# Fitting a nanobody to the strands and loops of a cupin domain

A site that mixes greasy, polar and charged groups poses a problem of matching: a binder must cover the nonpolar side chains without burying polar ones that have no partner. The target here, a cupin domain-containing protein from Reichenbachiellaceae, offered methionine, isoleucine and leucine on its strands, close to loops bearing histidine, lysine and glutamate. The binder was a nanobody of 118 residues.

Target sequence: MEVIRSIKSELIDSNRPIAKAIHKTDCGSTMCIGFNREMKLNEHVTHKPTTLLVLYGSIIYSEKAKTLQLDQLDQYKIPISMPHTVEAREDSMILLMQG

Starting nanobody: QVQLQESGGGLVQAGGSLRLSCAGSGRTDGIETMAWFRQAPGKEREFVSSILFEDDSTVYRDSVKGRFTIARDNAANAVYLQMNSLKPEDTAVYYCAAAEDSDLYRYWGQGTQVTVSS

A model of the two together, with the target as the first chain:
């Protein structure tokens, strides 16, 4: 069944973002993360080059010296080893593509 | 399910050292990354260090680089955090965390208190 619909269902009673893998190959992976408004991914770091894509909604991406509002269809390439947070301004769905 | 158990916290004078350990149990063969986070009173939980099991690559928060070392025990899903040259600002509850995928930490330990006196 569809990963995005599963995430939306689980968000109804969740106090945290819901993350699920959509696709994984030998060369990379794609995770989907859903947020209710004001939900936050606490500070994280990636070990691989990661592109964030906003499927719908709006999020605030923050790293040390930079804070960005990313709206639907915006992309941002997250640097390896850079601590960052993501907070949803509204109900949102994002992809994290590594590889 | 994965369960994480931290140990090694305590009280130490500034300039001293501590080693934290975290052992994973349960269904651990899917764990790709383990990490340490910390939370001081009245502050948000912050990343400290992580290690990727695929190639043992490590990441450190800038403020602990050169002072802290994360390493894993190859025989188990276990990690330790060697903390040297400790400062009062390192005082926090330290949490072990584990991720099955994409550095998204689903499993968390109970935390161990580290207190650095001046």
């Amino acid at each position: 069944m569809e990963v995005i619909r599963s995430i939306k269902s689980e968000l109804i009673d969740s106090n945290r973002p819901i993350a699920k893998a959509i696709h994984k190959t030998d060369c990379g992976s794609t995770m989907c993360i859903g947020f209710n408004r004001e939900m936050k991914l606490n500070e994280h770091v990636t070990h691989k080059p990661t592109t964030l894509l906003v499927l719908y909604g709006s999020i605030i991406y923050s790293e040390k010296a930079k804070t960005l509002q990313l709206d639907q269809l915006d992309q941002y390439k997250i640097p390896i080893s850079m601590p960052h947070t993501v907070e949803a301004r509204e109900d949102s769905m994002i992809l994290l593509m590594q590889g | 399910q994965v369960q994480l158990q931290e140990s090694g916290g305590g009280l130490v004078q500034a300039g001293g050292s501590l080693r934290l350990s975290c052992a994973g149990s349960g269904r651990t063969d899917g764990i790709e990354t383990m990490a340490w986070f910390r939370q001081a009173p009245g502050k948000e939980r912050e990343f400290v260090s992580s290690i990727l099991f695929e190639d043992d690559s490590t990441v450190y928060r800038d403020s602990v680089k050169g002072r802290f070392t994360i390493a894993r025990d190859n025989a188990a899903n276990a990690v330790y955090l060697q903390m040297n040259s400790l400062k009062p600002e390192d005082t926090a509850v330290y949490y072990c965390a584990a991720a099955e995928d994409s550095d998204l930490y689903r499993y968390w330990g109970q935390g161990t208190q580290v207190t650095v006196s001046s």

All structures and binding outcomes here were predicted by computer, and none was measured in an experiment. Residues are numbered sequentially along each chain, without an antibody numbering scheme.

In the starting model, the nanobody's CDR2 gathered around target H47, while its CDR3 lay against target M31, I33 and T46. Nanobody E32, E44, E54, R61 and D62 formed salt bridges with target K24, K40, K48, E43 and K64, respectively. Each step made substitutions in the nanobody and was compared with the baseline, the most favorable design up to that point.

## Step 1: S57H

S57H left predicted binding about the same. The CDR2 serine had only grazed target H47, whereas histidine formed a hydrogen bond with it. An exposed hydrogen bond replaces bonds to water, which may be why it brought no clear gain. The baseline was unchanged.

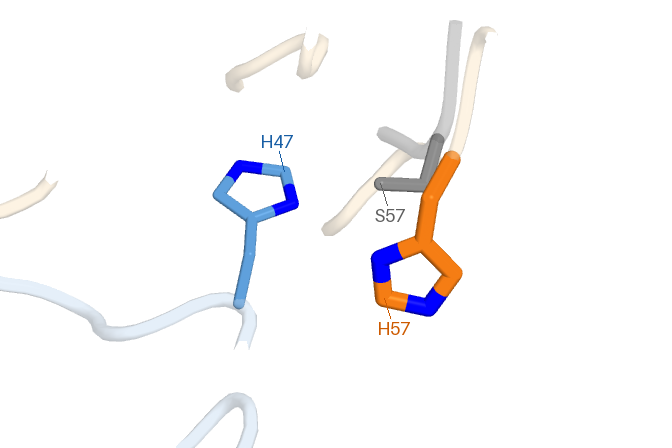
S57H beside target H47, with the old side chain in gray, the new one in orange and target residues in blue. These views use one predicted model apiece and draw its polar contacts as dashes; the text follows the consensus of the predictions, so the two can differ.

## Step 2: I51V

The predicted effect of I51V was neutral. Both isoleucine and the smaller valine made only marginal contact with target H47, so this CDR2 side chain probably contributed little to the interface. Isoleucine stayed.

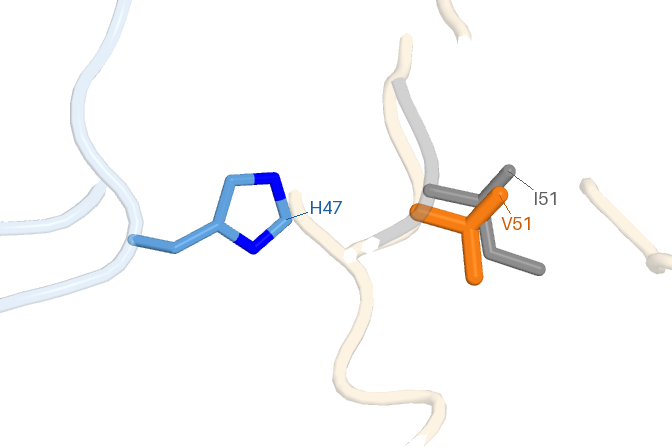
I51V shown with target H47.

## Step 3: L52R

With L52R, the nanobody was predicted to bind worse. The CDR2 leucine had rested against target H47, but the arginine variant could not be placed reliably on the target, leaving no contacts to interpret. A long, positive side chain may be a poor fit near target H47 and K48. The substitution was dropped.

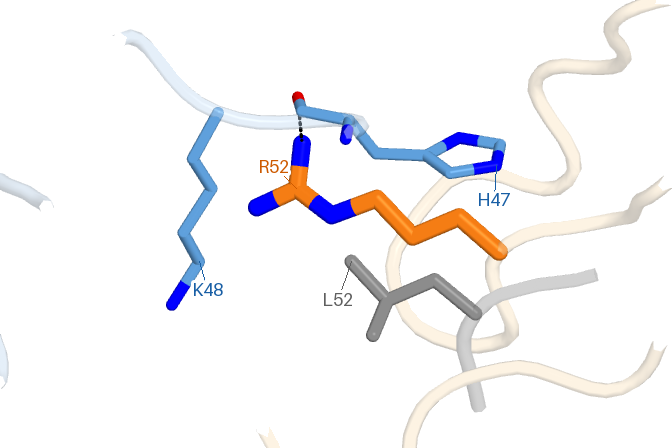
L52R shown with target H47 and K48.

## Step 4: S50T+R106Y

S50T+R106Y made little difference to predicted binding. In CDR2, threonine kept the serine's hydrogen bond to target H47 and added packing against that residue. In CDR3, R106 had no consistent partner, and tyrosine only brushed target R16. Nanobody framework residue F47 also gained contact with target P83. Neither substitution was kept.

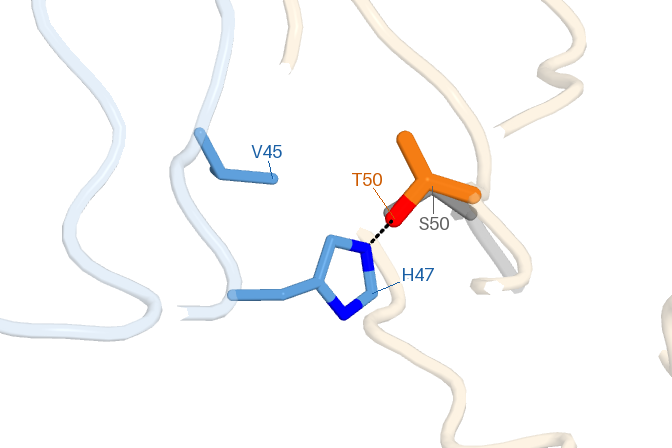
S50T shown with target V45 and H47.

## Step 5: S50T

On its own, S50T was also predicted to bind about as well as the baseline. The hydrogen bond and added packing at target H47 recurred, as did the contact between nanobody F47 and target P83. Threonine retains a hydroxyl and adds only a methyl group, which apparently fitted without helping. The starting design remained the baseline.

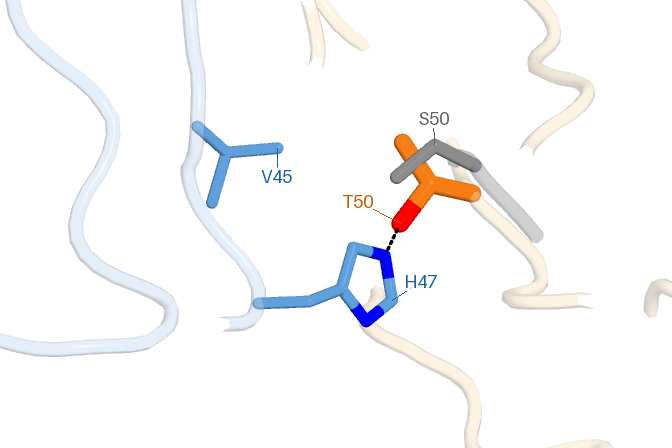
The single substitution S50T near target V45 and H47.

## Step 6: I51L

I51L produced no clear change in predicted binding and was not adopted. Leucine, like isoleucine and valine, only skimmed target H47. Nanobody E46 came close to the similarly charged target E43, with no evident overall cost.

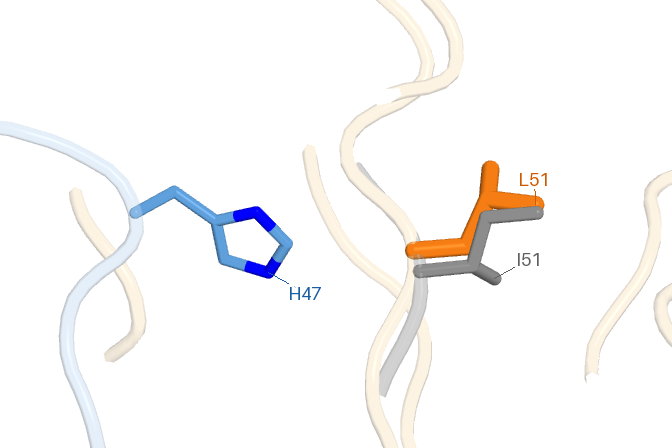
I51L shown with target H47.

## Step 7: V59L

The predicted effect of V59L was positive. Valine at this CDR2 position had touched target V45, H47 and S81, and leucine kept H47 and S81 while giving up V45. The list of partners alone does not explain the gain, although leucine's longer reach may have allowed a snugger fit against the histidine ring. V59L entered the baseline.

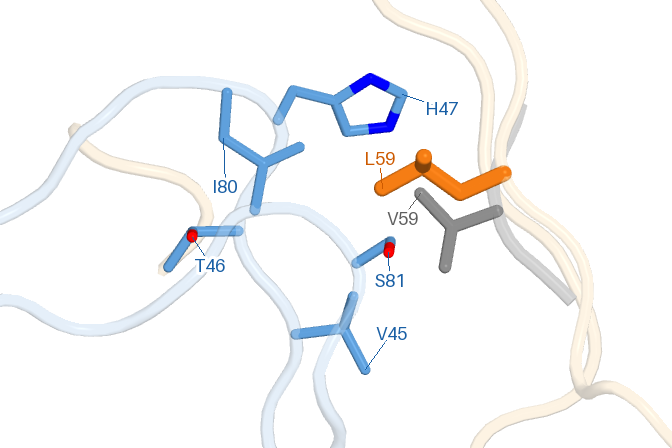
V59L shown with target V45, T46, H47, I80 and S81.

## Step 8: S102M

S102M was predicted to bind better. In the baseline model, this CDR3 serine made a hydrogen bond to target S29. Methionine instead lay across target S29, M31, L96, M97 and Q98, all on strands.

A flexible, nonpolar side chain can mold itself to such a surface, and covering target M31 and L96 probably outweighed the lost hydrogen bond. The baseline now carried V59L+S102M.

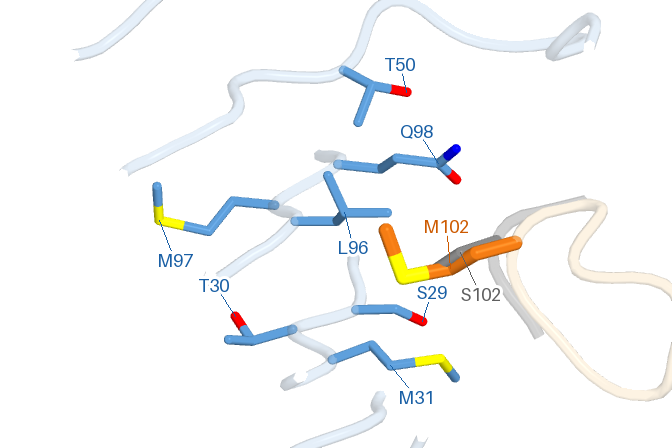
S102M shown with target S29, T30, M31, T50, L96, M97 and Q98.

## Step 9: I51L+S57L

For I51L+S57L, the predicted effect was negative. Position 51 remained peripheral. Nanobody S57, which in this baseline hydrogen-bonded to target H47, gave way to a leucine that made only nonpolar contact. Nanobody S50 lost its packing against that histidine, while nanobody D103 gained a hydrogen bond to it.

Since I51L had been neutral earlier, suspicion falls on S57L, though it was not tested alone. Both were discarded.

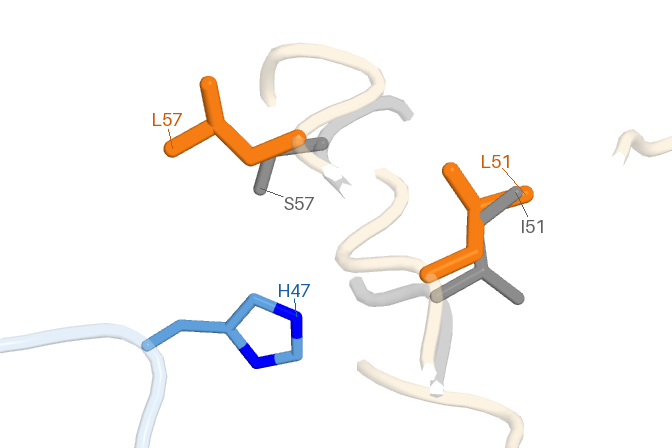
I51L+S57L shown with target H47.

## Step 10: D103T

Predicted binding worsened with D103T. The CDR3 aspartate had fitted against target T46 and H47, with a hydrogen bond to the backbone of H47 and a backbone hydrogen bond with target H44. Threonine replaced all this with a hydrogen bond to the backbone of target V45. Nanobody M102 also traded contact with target M97 for T30.

A carboxylate is a good acceptor for backbone NH groups, and the shorter, neutral threonine probably could not hold the loop in the same way. D103 was retained.

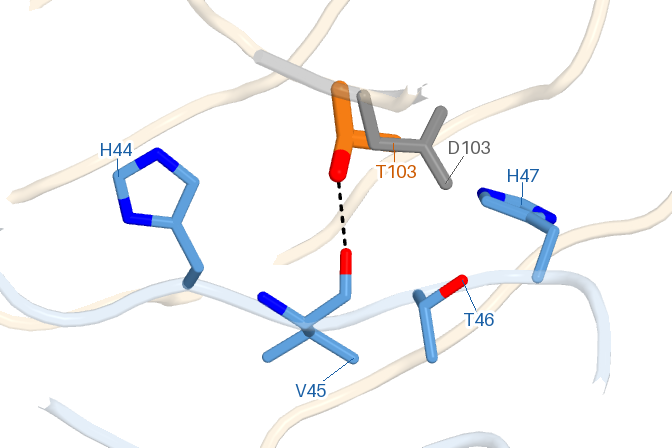
D103T shown with target H44, V45, T46 and H47.

## Step 11: T58H

T58H had essentially no predicted effect. Threonine and histidine both sat at the fringe of target H47, suggesting that this CDR2 side chain had little part in recognition. The baseline stood.

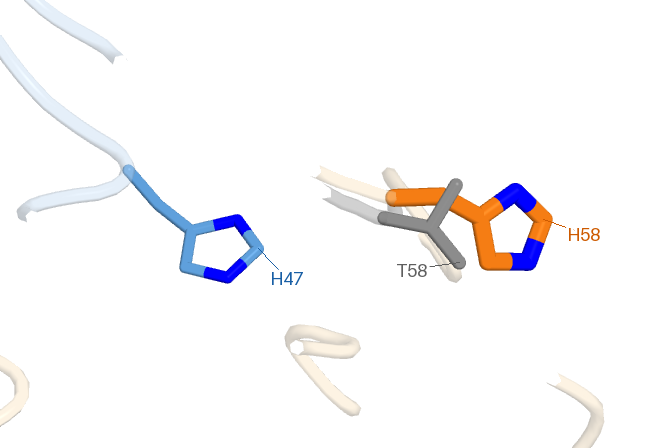
T58H shown with target H47.

## Step 12: S50H+T58H

The S50H+T58H variant was predicted to bind far worse. Histidine at position 50 lost the serine's hydrogen bond and packing with target H47, making only glancing contact with it and target V45. Nanobody H58 had no lasting contact. The losses spread through CDR2: E54 lost its salt bridge to target K48, and S57 and L59 lost their contacts with target H47.

New contacts from nanobody D62, M102 and D103 did not compensate. T58H alone had been neutral on this baseline, so the likely cause was a ring too bulky for position 50. The pair was rejected.

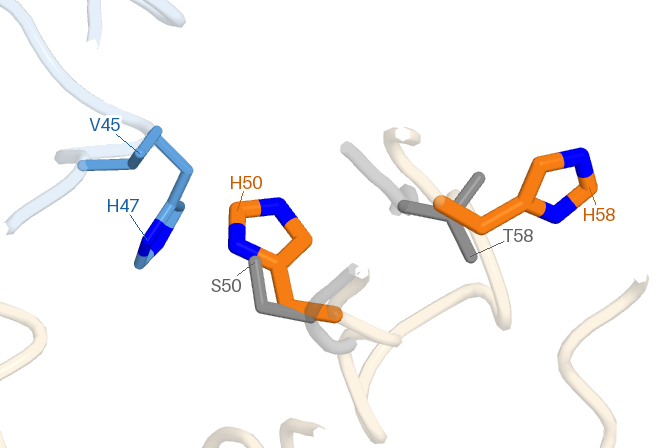
S50H+T58H shown with target V45 and H47.

## Step 13: S50R+D103N

S50R+D103N had a large negative effect on predicted binding. Both original residues had engaged target H47, and the variant gave no trustworthy model of the complex. Arginine may have crowded position 50, and asparagine removed the charge at position 103, but their effects cannot be separated. Neither was carried forward.

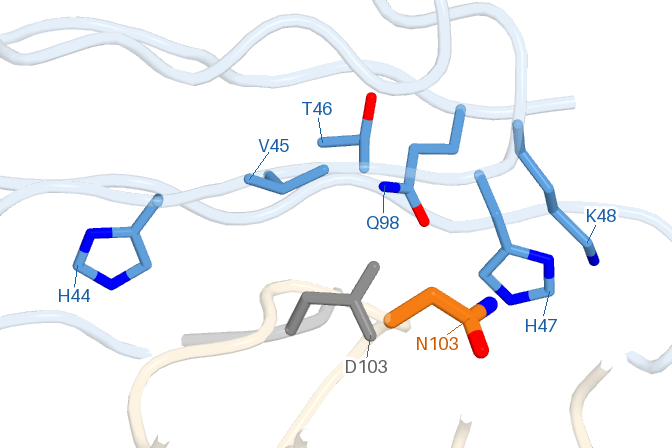
D103N shown with target H44, V45, T46, H47, K48 and Q98.

## Step 14: S57T+L104Y

With S57T+L104Y, predicted binding improved. Threonine at position 57 gave up the hydrogen bond to target H47 and only lightly touched it. In CDR3, tyrosine kept the leucine's contacts with target M31 and I33 and exchanged H44 and L96 for A19 and L41. Nanobody M102 added target T30, while nanobody D101 lost target M31.

A broad aromatic ring plausibly suits this nonpolar strand surface, although neither substitution was tested alone and the credit belongs to the pair. The result also showed that a hydrogen bond from position 57 was dispensable in this setting. Both joined the baseline.

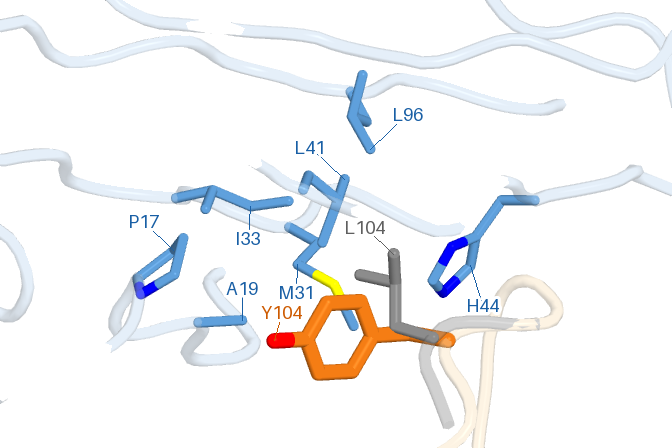
L104Y shown with target P17, A19, M31, I33, L41, H44 and L96.

## Step 15: T33A+L52F

T33A+L52F was predicted to bind worse. Alanine removed the faint contact between CDR1 residue T33 and target H47, while phenylalanine still leaned on that histidine as leucine had. Nanobody D103 gained a hydrogen bond to target H47, but nanobody S50 lost its hold there, and the salt bridge from nanobody E54 to target K48 disappeared.

The larger ring may have displaced its neighbors, or T33 may have supported them. The baseline kept both original residues.

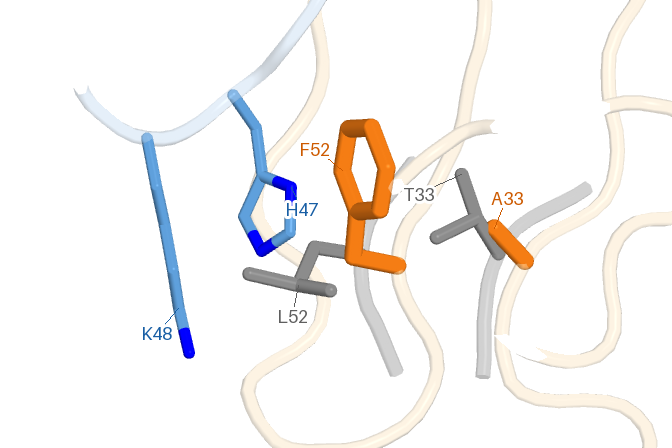
T33A+L52F shown with target H47 and K48.

## Step 16: T58Y+L59Y

The predicted effect of T58Y+L59Y was negative. Nanobody Y58 found no stable partner, while Y59 added target V45 and I80 to the leucine's contacts with H47 and S81. Nanobody F37 and F47 both reached target H44.

However, nanobody E46 approached the like-charged target E43, nanobody S50 no longer packed against target H47, and nanobody D101 lost a hydrogen bond to target S29. The added bulk may have shifted the binder, buying new contacts at the expense of established ones. The pair was set aside.

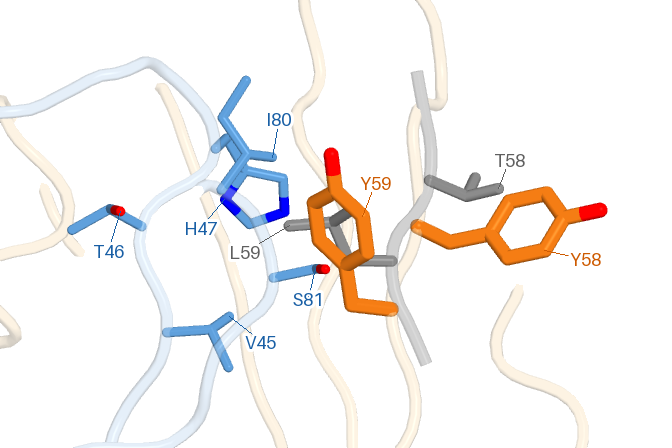
T58Y+L59Y shown with target V45, T46, H47, I80 and S81.

## Step 17: S50A

S50A weakened predicted binding. Removing the hydroxyl abolished both the hydrogen bond and the packing with target H47. Nanobody E54 lost target K48 and nanobody L59 lost target S81, although nanobody D103 gained a hydrogen bond to target H47.

Smallness alone was therefore not enough. Together with the tolerance for threonine, this suggests that position 50 needed a hydroxyl on a compact side chain. Serine stayed.

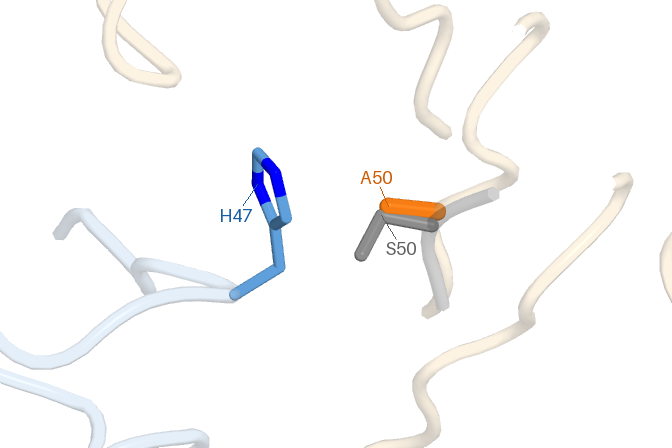
S50A shown with target H47.

## Step 18: T58I

Predicted binding was about level after T58I. Isoleucine made the same slight contact with target H47 as threonine, again suggesting a peripheral position. The baseline did not change.

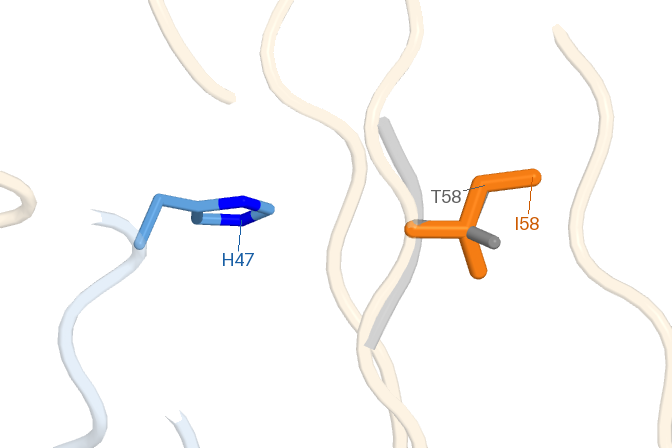
T58I shown with target H47.

## The resulting design

The best design carried S57T+V59L+S102M+L104Y. It was predicted to bind far better than the starting nanobody, and its interface was modelled with confidence.

Final nanobody: QVQLQESGGGLVQAGGSLRLSCAGSGRTDGIETMAWFRQAPGKEREFVSSILFEDDTTLYRDSVKGRFTIARDNAANAVYLQMNSLKPEDTAVYYCAAAEDMDYYRYWGQGTQVTVSS

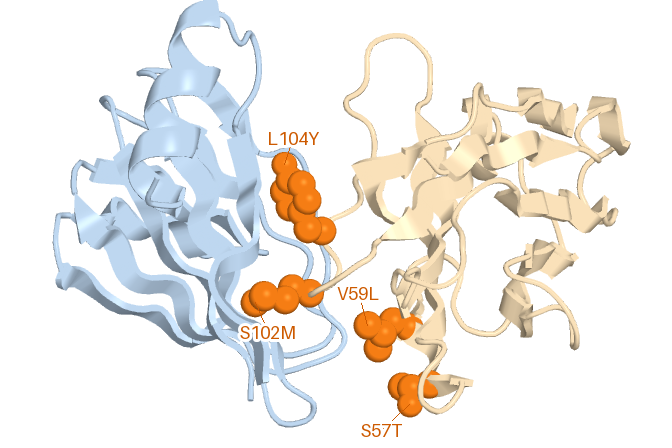
The final complex, with the target in pale blue, the nanobody in pale orange and the side chains that differ from the start as orange spheres.

## What this target wants from a binder

On the target's strands, the predictions favored sizeable, largely nonpolar side chains from CDR3. Nanobody M102 covered the surface around target M31 and L96. Nanobody Y104, introduced together with T57, covered target A19, M31, I33 and L41.

Around target H47, the predictions favored a close fit: serine or threonine at nanobody position 50, leucine at 52 and 59, and aspartate at 103 to bond with the loop backbone. Positions 51 and 58 tolerated the single substitutions tried but offered no gain.

Polar contacts completed the modelled interface, although their individual value was not tested. Nanobody E32 and D101 paired with target K24, E44 with target K40, E54 with target K48, and R61 with target E43. Nanobody F47 made a backbone hydrogen bond with target E43 and rested against target V45, while nanobody R106 bonded to the backbone of target A19.

The predictions argued against removing the hydroxyl at nanobody position 50 or putting a large residue there, and against arginine at 52 or threonine at 103. Leucine at 57 and aromatic rings at 52 or 59 also appeared unfavorable, though only in paired substitutions. Overall, they favored added nonpolar coverage that left the contacts around target H47 and K48 largely intact.